# Substitutions in a minibinder against an mRNA interferase

The starting design is a 70-residue, three-helix minibinder. Its target is an mRNA interferase from the Terrabacteria group, or possibly one domain of it.

Target sequence: MMRRGEVRLTDLEPVRGSEASKRRPAIVVSNDRANVVAARLGRGVVTVVPITSNVARVFPFQVLLPGQEAGLRVQSKAQAEQVRSVSVERLGPVLGQLTTSTLAAVDDALRLHLDL

Starting binder: SLSEAQVRYLVYDKAPKAPQWPLPAQLEFGQSAYDLLLRQMRERGASPERIAARERQRELFVASVRRDMQ

Predicted structure:
């Protein structure tokens, strides 16, 4: 079952410009009622926040993730400014699940970035 | 398997660069945005631990920008 805070390997191609690209871990952040429907049908959209291991600079709309959380092997950050809708077909295997505290931090970053 | 996924993660971790603003603008924006973020978190009742974690992230951000401004 697809839920908020799941970290999944996700195909982000094709992209343009400064968009997060390639196949990388991403956090499911769309609401769970919508996630369940998309997963059951095998079609529709899910909203994700990409993750990168480039942690040299962590802006306020980004979240430095605790080491080794959610099946990540290296220190990483979530990039809420890269939030995007993707076809559910782009979602691959589950790597892990964020803790409640870390998901709350991602929510804070989304609220900041989206002015909500 | 997860090991294959982890290898692909390492190979494909070429995330887009941070915003391409001049460094002084990055510092000004980032400090202002961290202030707003922390205010919002406190207004929503975030725990002291969550506040402290974001304060630490803020310190790292400022240090990184100032280092690159050298």
């Amino acid at each position: 079952m697809m839920r908020r805070g799941e970290v999944r390997l996700t195909d982000l191609e094709p992209v343009r410009g400064s968009e997060a690209s390639k196949r990388r871990p991403a956090i499911v952040v769309s609401n769970d009622r919508a996630n369940v429907v998309a997963a059951r049908l095998g079609r529709g959209v899910v909203t994700v926040v990409p993750i990168t291991s480039n942690v040299a600079r962590v802006f306020p709309f980004q979240v430095l993730l605790p080491g080794q959380e959610a099946g990540l092997r290296v220190q990483s950050k979530a990039q809420a400014e890269q939030v995007r809708s993707v076809s559910v077909e782009r979602l691959g295997p589950v790597l892990g699940q964020l803790t409640t505290s870390t998901l709350a931090a991602v929510d804070d970053a989304l609220r900041l970035h989206l002015d909500l | 398997s997860l090991s294959e996924a982890q290898v692909r993660y390492l190979v494909y971790d070429k995330a887009p660069k941070a915003p391409q603003w001049p460094l002084p603008a990055q510092l000004e924006f980032g400090q202002s945005a961290y202030d707003l973020l922390l205010r919002q978190m406190r207004e929503r009742g975030a725990s002291p631990e969550r506040i402290a974690a974001r304060e630490r992230q803020r310190e790292l951000f400022v240090a990184s920008v100032r280092r690159d401004m050298q």

Binder helix 1 lies near target Arg24, Pro25 and Ser53. Helices 2 and 3 cover the target loop from Arg57 to Phe61 and the target helix bearing Asp108, Arg111 and Leu112. All structures and binding outcomes here are computed, not measured.

Each mutant is built from and compared with the baseline, the best design so far. Its substitutions carry forward only if predicted binding improves.

## Ala33→Gly and Pro48→Glu

The Ala33→Gly, Pro48→Glu mutant is predicted to bind more strongly than the starting design. Losing its methyl group leaves binder residue 33 only grazing target Pro60, while residue 48 has no lasting contact in either form. The contacts do not explain the gain, though removing a proline may steady helix 3. This mutant becomes the baseline.

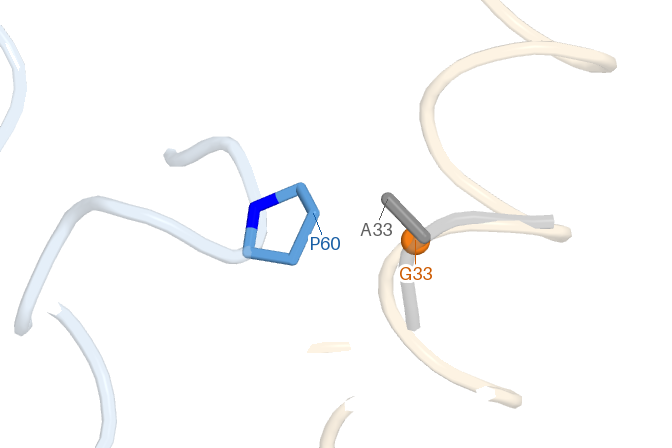
Ala33→Gly beside target Pro60, with the old side chain gray, the new one orange and the target blue. Throughout, dashed lines are the polar contacts of just the one model drawn; the text counts only contacts that most of the models share.

## Gly30→Met and Tyr34→Met

Gly30→Met with Tyr34→Met is expected to lower affinity. Binder Met30 gains packing against target Phe59 and Pro60, but Met34 lacks the tyrosine's contact with target Phe59 and its hydrogen bond to the target Val58 backbone. The pose shifts, and the added bulk may not repay that lost bond.

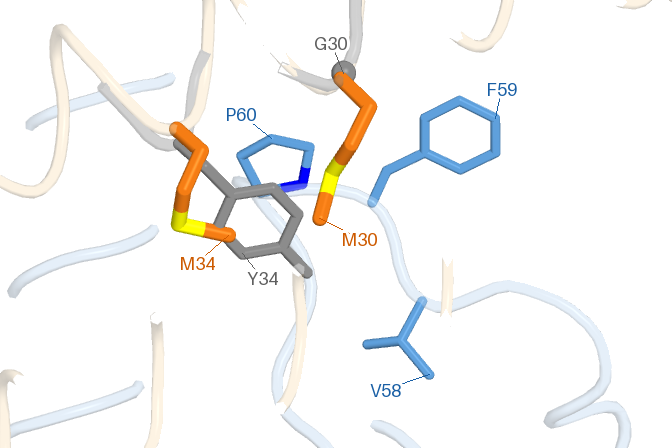
Tyr34→Met and Gly30→Met with target Val58, Phe59 and Pro60.

## Lys14→Trp and Met41→Asn

In the Lys14→Trp, Met41→Asn mutant, the modelled interaction is greatly weakened. Binder residue 14 makes no stable contact before or after. The short, polar Asn41 hardly reaches target Asp108, where methionine rests, and in the shifted pose binder Arg44 leaves target Arg111.

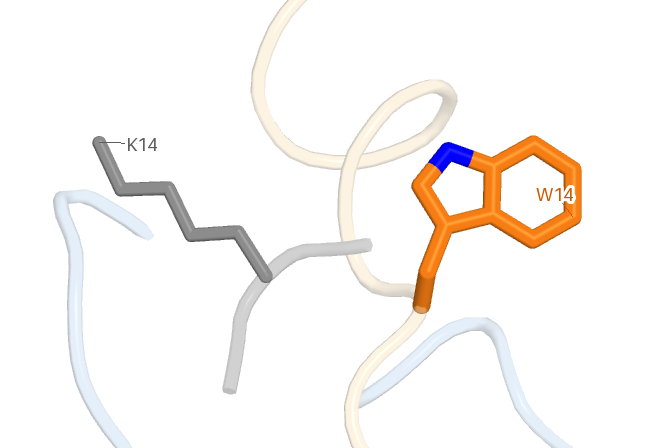
Lys14→Trp, with the old binder overlaid on the new pose and no target residue near enough to draw.

## Arg54→Ala and Asp68→Ala

The predicted verdict on Arg54→Ala with Asp68→Ala is worse binding. Binder Arg54 hydrogen-bonds to the backbone of target Pro60, Gln62 and Ala105, while binder Asp68 forms a salt bridge with target Arg57. Alanine's methyl group can do neither job, and the pose moves. Either loss could be responsible.

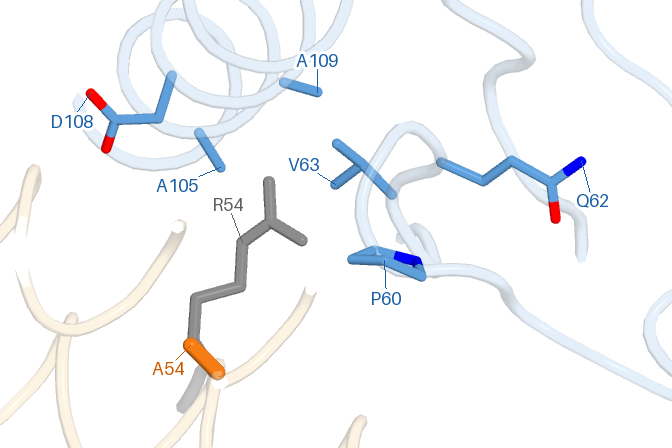
Arg54→Ala with target residues including Pro60, Gln62 and Ala105.

## Leu36→Ile and Met41→Tyr

For Leu36→Ile with Met41→Tyr, computed binding is far weaker than the baseline's. Binder Ile36 still meets target Leu112, and Tyr41 even adds a hydrogen bond to target Asp108. However, binder Leu37 and Arg44 lose their packing against target Pro60 and Arg111, respectively, suggesting that the new shapes disturb their neighbours.

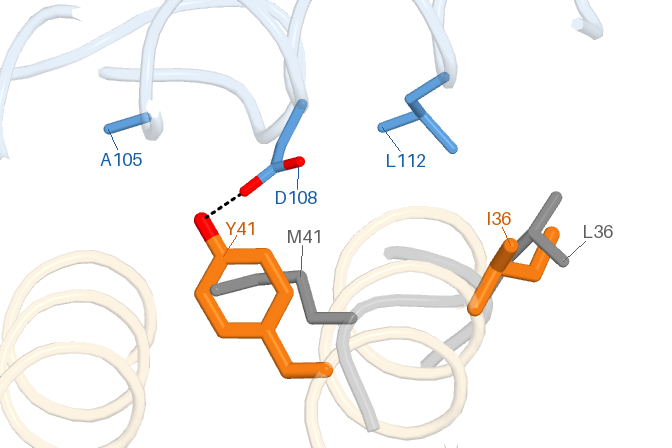
Met41→Tyr and Leu36→Ile with target Ala105, Asp108 and Leu112.

## Lys14→Asn and Gly33→Ala

The predicted effect of Lys14→Asn with Gly33→Ala on binding is negative. Binder Asn14 only brushes a polar target patch around Glu81. Binder Ala33 regains packing against target Pro60, but binder Phe29 parts from target Phe61. That lost aromatic contact may matter, though it cannot be traced to either substitution alone.

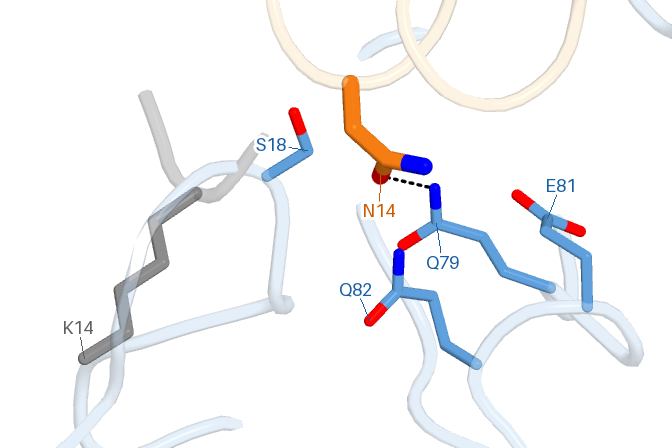
Lys14→Asn near target Ser18, Gln79, Glu81 and Gln82, with the old binder overlaid on the new pose.

## Arg44→Asp and Arg54→Asn

The Arg44→Asp, Arg54→Asn mutant is expected to bind far more weakly than the baseline. Binder Asp44 removes a positive charge from beside target Arg111, but scarcely reaches that residue. Binder Asn54 keeps none of arginine's hydrogen bonds to the target backbone, and nearby packing loosens as the pose shifts. Both replacements are probably too short.

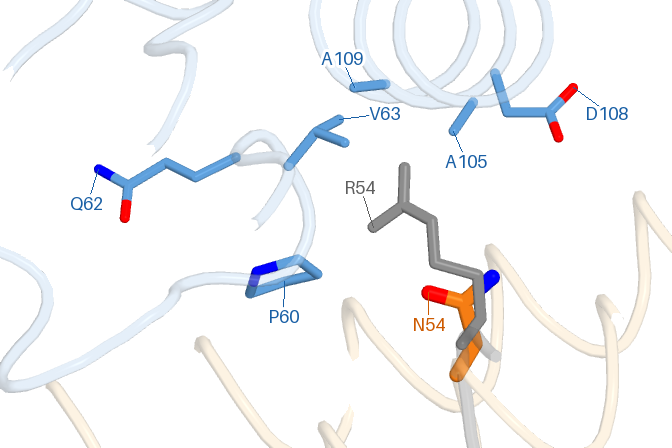
Arg54→Asn with target residues including Pro60, Gln62 and Ala105.

## Val11→Ile and Lys14→Glu

Val11→Ile with Lys14→Glu is expected to leave affinity about intact. Neither original residue holds the target steadily. In a shifted pose, binder Ile11 leans on target Lys22 and binder Glu14 skims target Asn54, apparently to little net effect. The baseline stays.

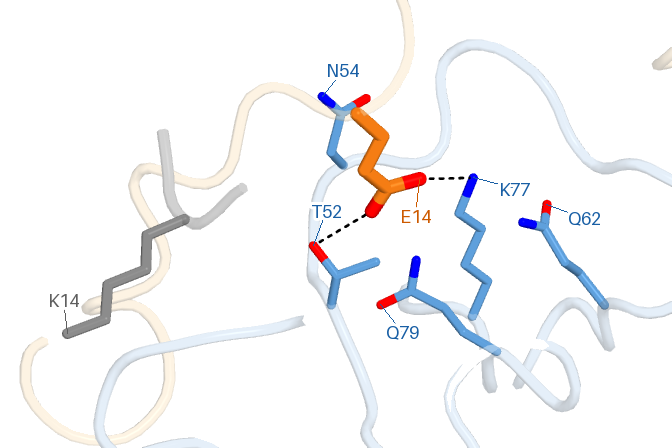
Lys14→Glu near target Thr52, Asn54, Gln62, Lys77 and Gln79, with the old binder overlaid on the new pose.

## Gln26→Lys and Arg44→Trp

In the Gln26→Lys, Arg44→Trp mutant, the predicted interaction is much weaker. Binder residue 26 trades a hydrogen bond to target Arg57 for a positive charge beside it. Binder Trp44 keeps contact with target Arg111 and adds target Asp108. Repulsion at Lys26 is a plausible cause, although the bulky tryptophan may contribute.

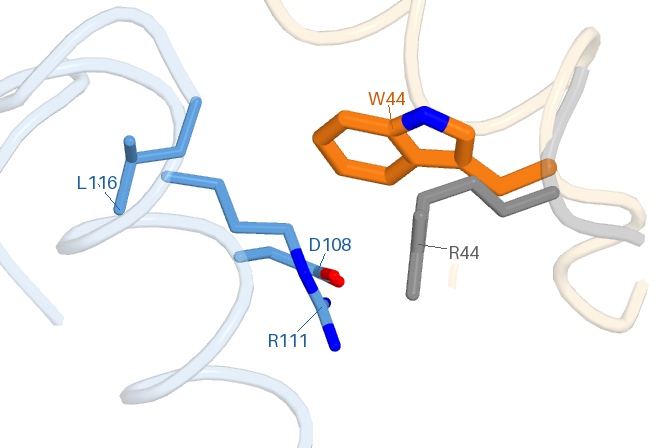
Arg44→Trp with target Asp108, Arg111 and Leu116.

## Leu37→Met and Gln57→Trp

The computed verdict on Leu37→Met with Gln57→Trp is poorer binding. The amide of binder Gln57 hydrogen-bonds to the backbone of target Phe59, Gln62 and Leu64, whereas tryptophan offers only packing against target Val63 and Leu64. Binder Met37 also drops leucine's contact with target Pro60.

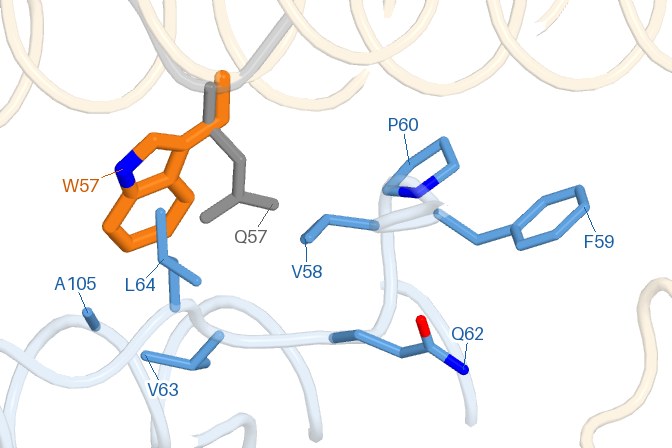
Gln57→Trp with target Val58 through Leu64, and Ala105.

## Arg50→Tyr and Gln57→Phe

For Arg50→Tyr with Gln57→Phe, modelled binding is weaker than the baseline's. Binder Tyr50 replaces a salt bridge to target Asp108 with a hydrogen bond. Binder Phe57 touches target Leu64 but has no polar group to bond with the backbone. The pose shifts, and a new salt bridge from binder Arg44 to target Asp108 appears insufficient to compensate.

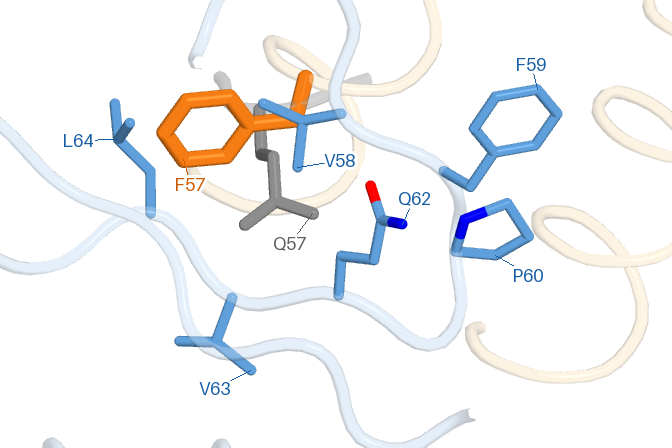
Gln57→Phe with target residues including Phe59, Gln62 and Leu64.

## Leu23→Gln and Phe61→Ser

The expected effect of Leu23→Gln with Phe61→Ser on binding is strongly negative. Binder residue 23 gives up only a glancing contact with target Arg57. Binder Phe61, however, lies against target Arg57 and Phe59, a surface that small, polar serine cannot cover. The pose shifts and binder Phe29 loses target Phe59 and Phe61, suggesting that an aromatic cluster comes apart.

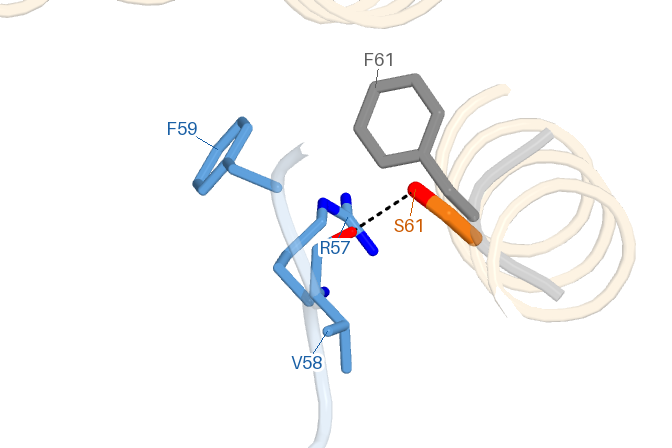
Binder Phe61→Ser with target Arg57, Val58 and Phe59.

## Leu23→Tyr and Arg50→Tyr

The Leu23→Tyr, Arg50→Tyr mutant is predicted to bind more weakly than the baseline. Binder residue 23 remains at the fringe of target Arg57. Binder Tyr50 hydrogen-bonds to target Asp108 and the backbone of target Ala104 and Ala105, but lacks arginine's salt bridge. Although binder Arg44 again pairs with that aspartate, both Tyr50 mutants suggest that the charge serves better at position 50.

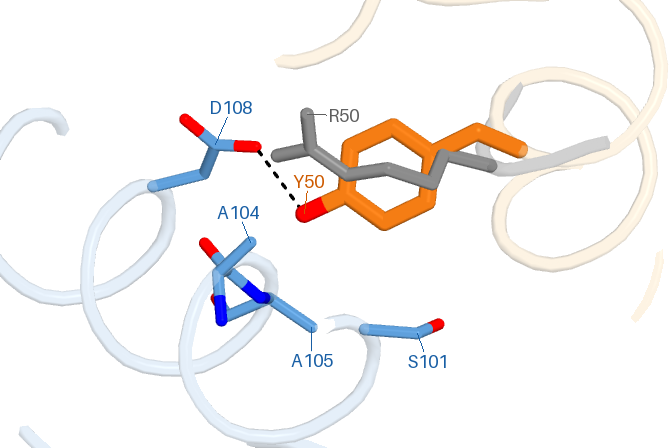
Arg50→Tyr with target Ser101, Ala104, Ala105 and Asp108.

## Gln40→Tyr and Arg44→Glu

Gln40→Tyr with Arg44→Glu is expected to reduce affinity. Binder Tyr40 loses glutamine's faint contact with target Leu112, and Glu44 fails to engage target Arg111 despite its opposite charge. Binder Leu37 and Met41 also lose packing. The fit of binder Arg44 against target Arg111 may outweigh their repulsion.

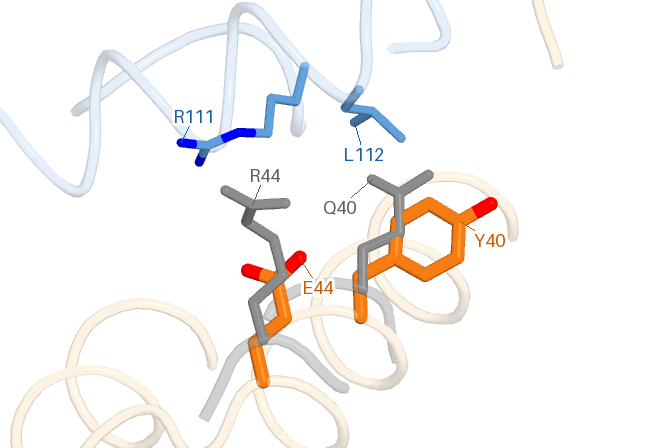
Arg44→Glu and Gln40→Tyr with target Arg111 and Leu112.

## Tyr12→Arg and Leu60→Tyr

In the Tyr12→Arg, Leu60→Tyr mutant, the modelled interaction is strengthened. Binder Leu60 hardly reaches target Leu64, whereas Tyr60 settles against target Val58 and Leu64 and hydrogen-bonds to the target Val55 backbone. Binder residue 12 goes from no stable contact to grazing target Lys22. Tyrosine's ring and hydroxyl offer a plausible explanation, though neither substitution is tested alone. Both join the baseline.

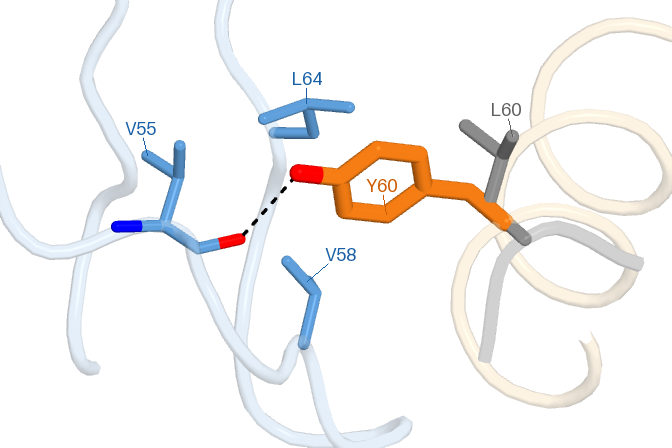
Leu60→Tyr with target Val55, Val58 and Leu64.

## Gln6→Phe and Tyr60→Ala

The predicted verdict on Gln6→Phe with Tyr60→Ala is weaker binding. Binder residue 6, previously just skimming target Leu9, now nestles against target Pro25, Leu72 and Leu95. Binder Ala60 gives up the tyrosine's packing and hydrogen bond, which probably costs more than the new hydrophobic contacts return.

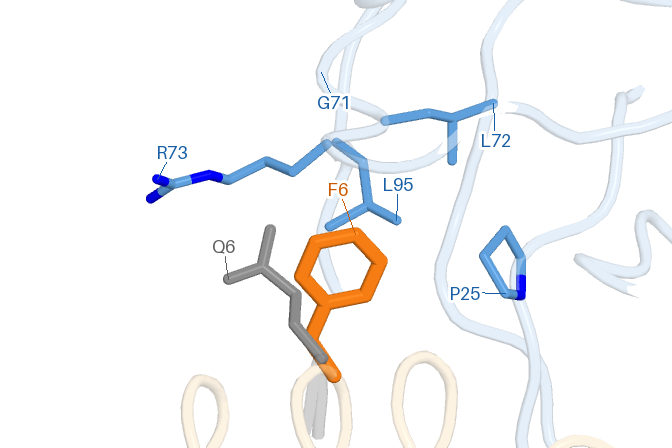
Gln6→Phe with target Pro25, Gly71, Leu72, Arg73 and Leu95.

## Val11→Leu and Asp13→Arg

For Val11→Leu with Asp13→Arg, computed binding is on par with the baseline's. Binder residue 11 stays unengaged, while Arg13 loses aspartate's salt bridge to target Arg24. In the shifted pose, binder Tyr9 also leaves target Arg24 and Pro25, so this patch seems to contribute little. Neither substitution is kept.

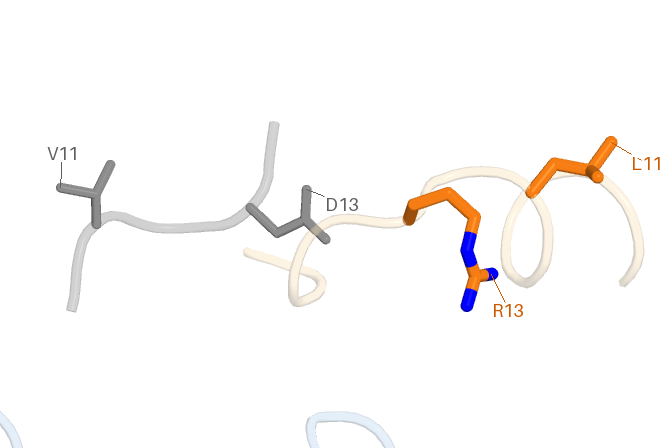
Asp13→Arg and Val11→Leu, with the old binder overlaid on the new pose and no target residue near enough to draw.

## Ser32→Ala and Gly33→Ala

The predicted effect of Ser32→Ala with Gly33→Ala on binding is positive. Binder residue 32 has no lasting contact either way, while Ala33 restores packing against target Pro60. The pose shifts: helix 1 leaves target Arg24 and Pro25, binder Arg8 forms a salt bridge with target Asp115, and binder Val11 meets target Leu112. Alanine favors helices and may support this arrangement. Since Gly33→Ala fares worse alongside Lys14→Asn, it is no general gain. Both substitutions are kept.

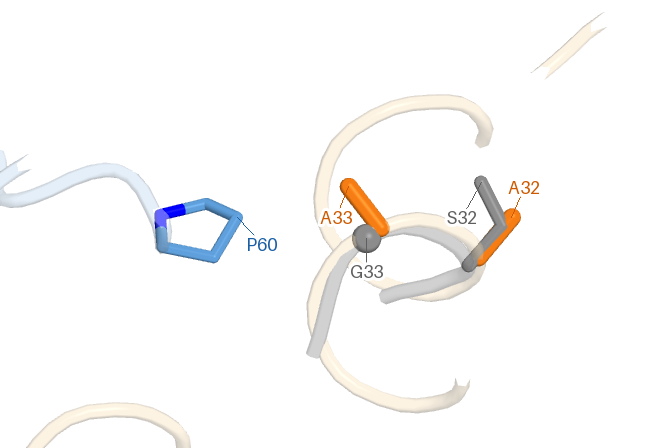
Gly33→Ala and Ser32→Ala with target Pro60.

## The design with Tyr12→Arg, Ser32→Ala, Pro48→Glu and Leu60→Tyr

The best design overall carries these four substitutions, with position 33 back at alanine. It is predicted to bind far better than the start, and its interface is modelled with confidence.

Final binder: SLSEAQVRYLVRDKAPKAPQWPLPAQLEFGQAAYDLLLRQMRERGASEERIAARERQREYFVASVRRDMQ

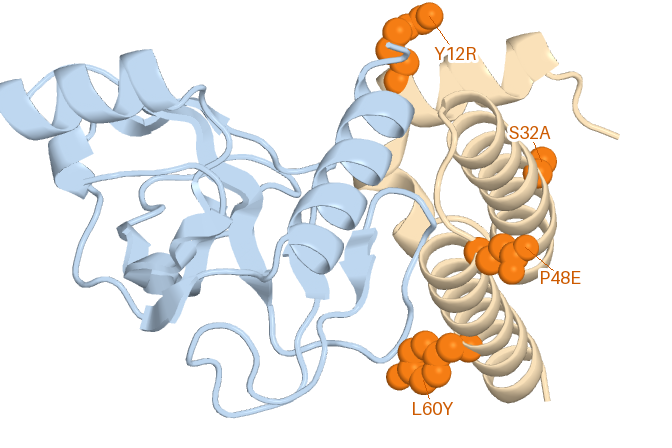
The whole final complex, with the target pale blue, the binder pale orange and side chains that differ from the start as orange spheres.

## What this target wants from a binder

Because substitutions come in pairs, preferences at single positions are inferences. Around the target loop from Val55 to Phe61, the predictions favor aromatic side chains: binder Phe29, Tyr34, Tyr60 and Phe61, with both tyrosines also bonding to the target backbone. Binder Arg54 and Gln57 supply the long polar side chains that reach further backbone groups.

The favored models pair binder Arg50 with target Asp108, binder Asp68 and neutral Gln26 with target Arg57, and, in the final pose, binder Arg8 and Arg12 with target Asp115. Along the target helix, they favor aliphatic packing from binder Leu36, Leu37 and Met41, flanked by Arg44.

The predictions argue against shortening binder residues 54, 60 or 61, placing aromatics at 50 or 57, replacing Met41 or Arg44, and bringing a positive charge up to target Arg57. An added contact or a better charge match seldom appears to pay when it disrupts existing packing or backbone hydrogen bonds.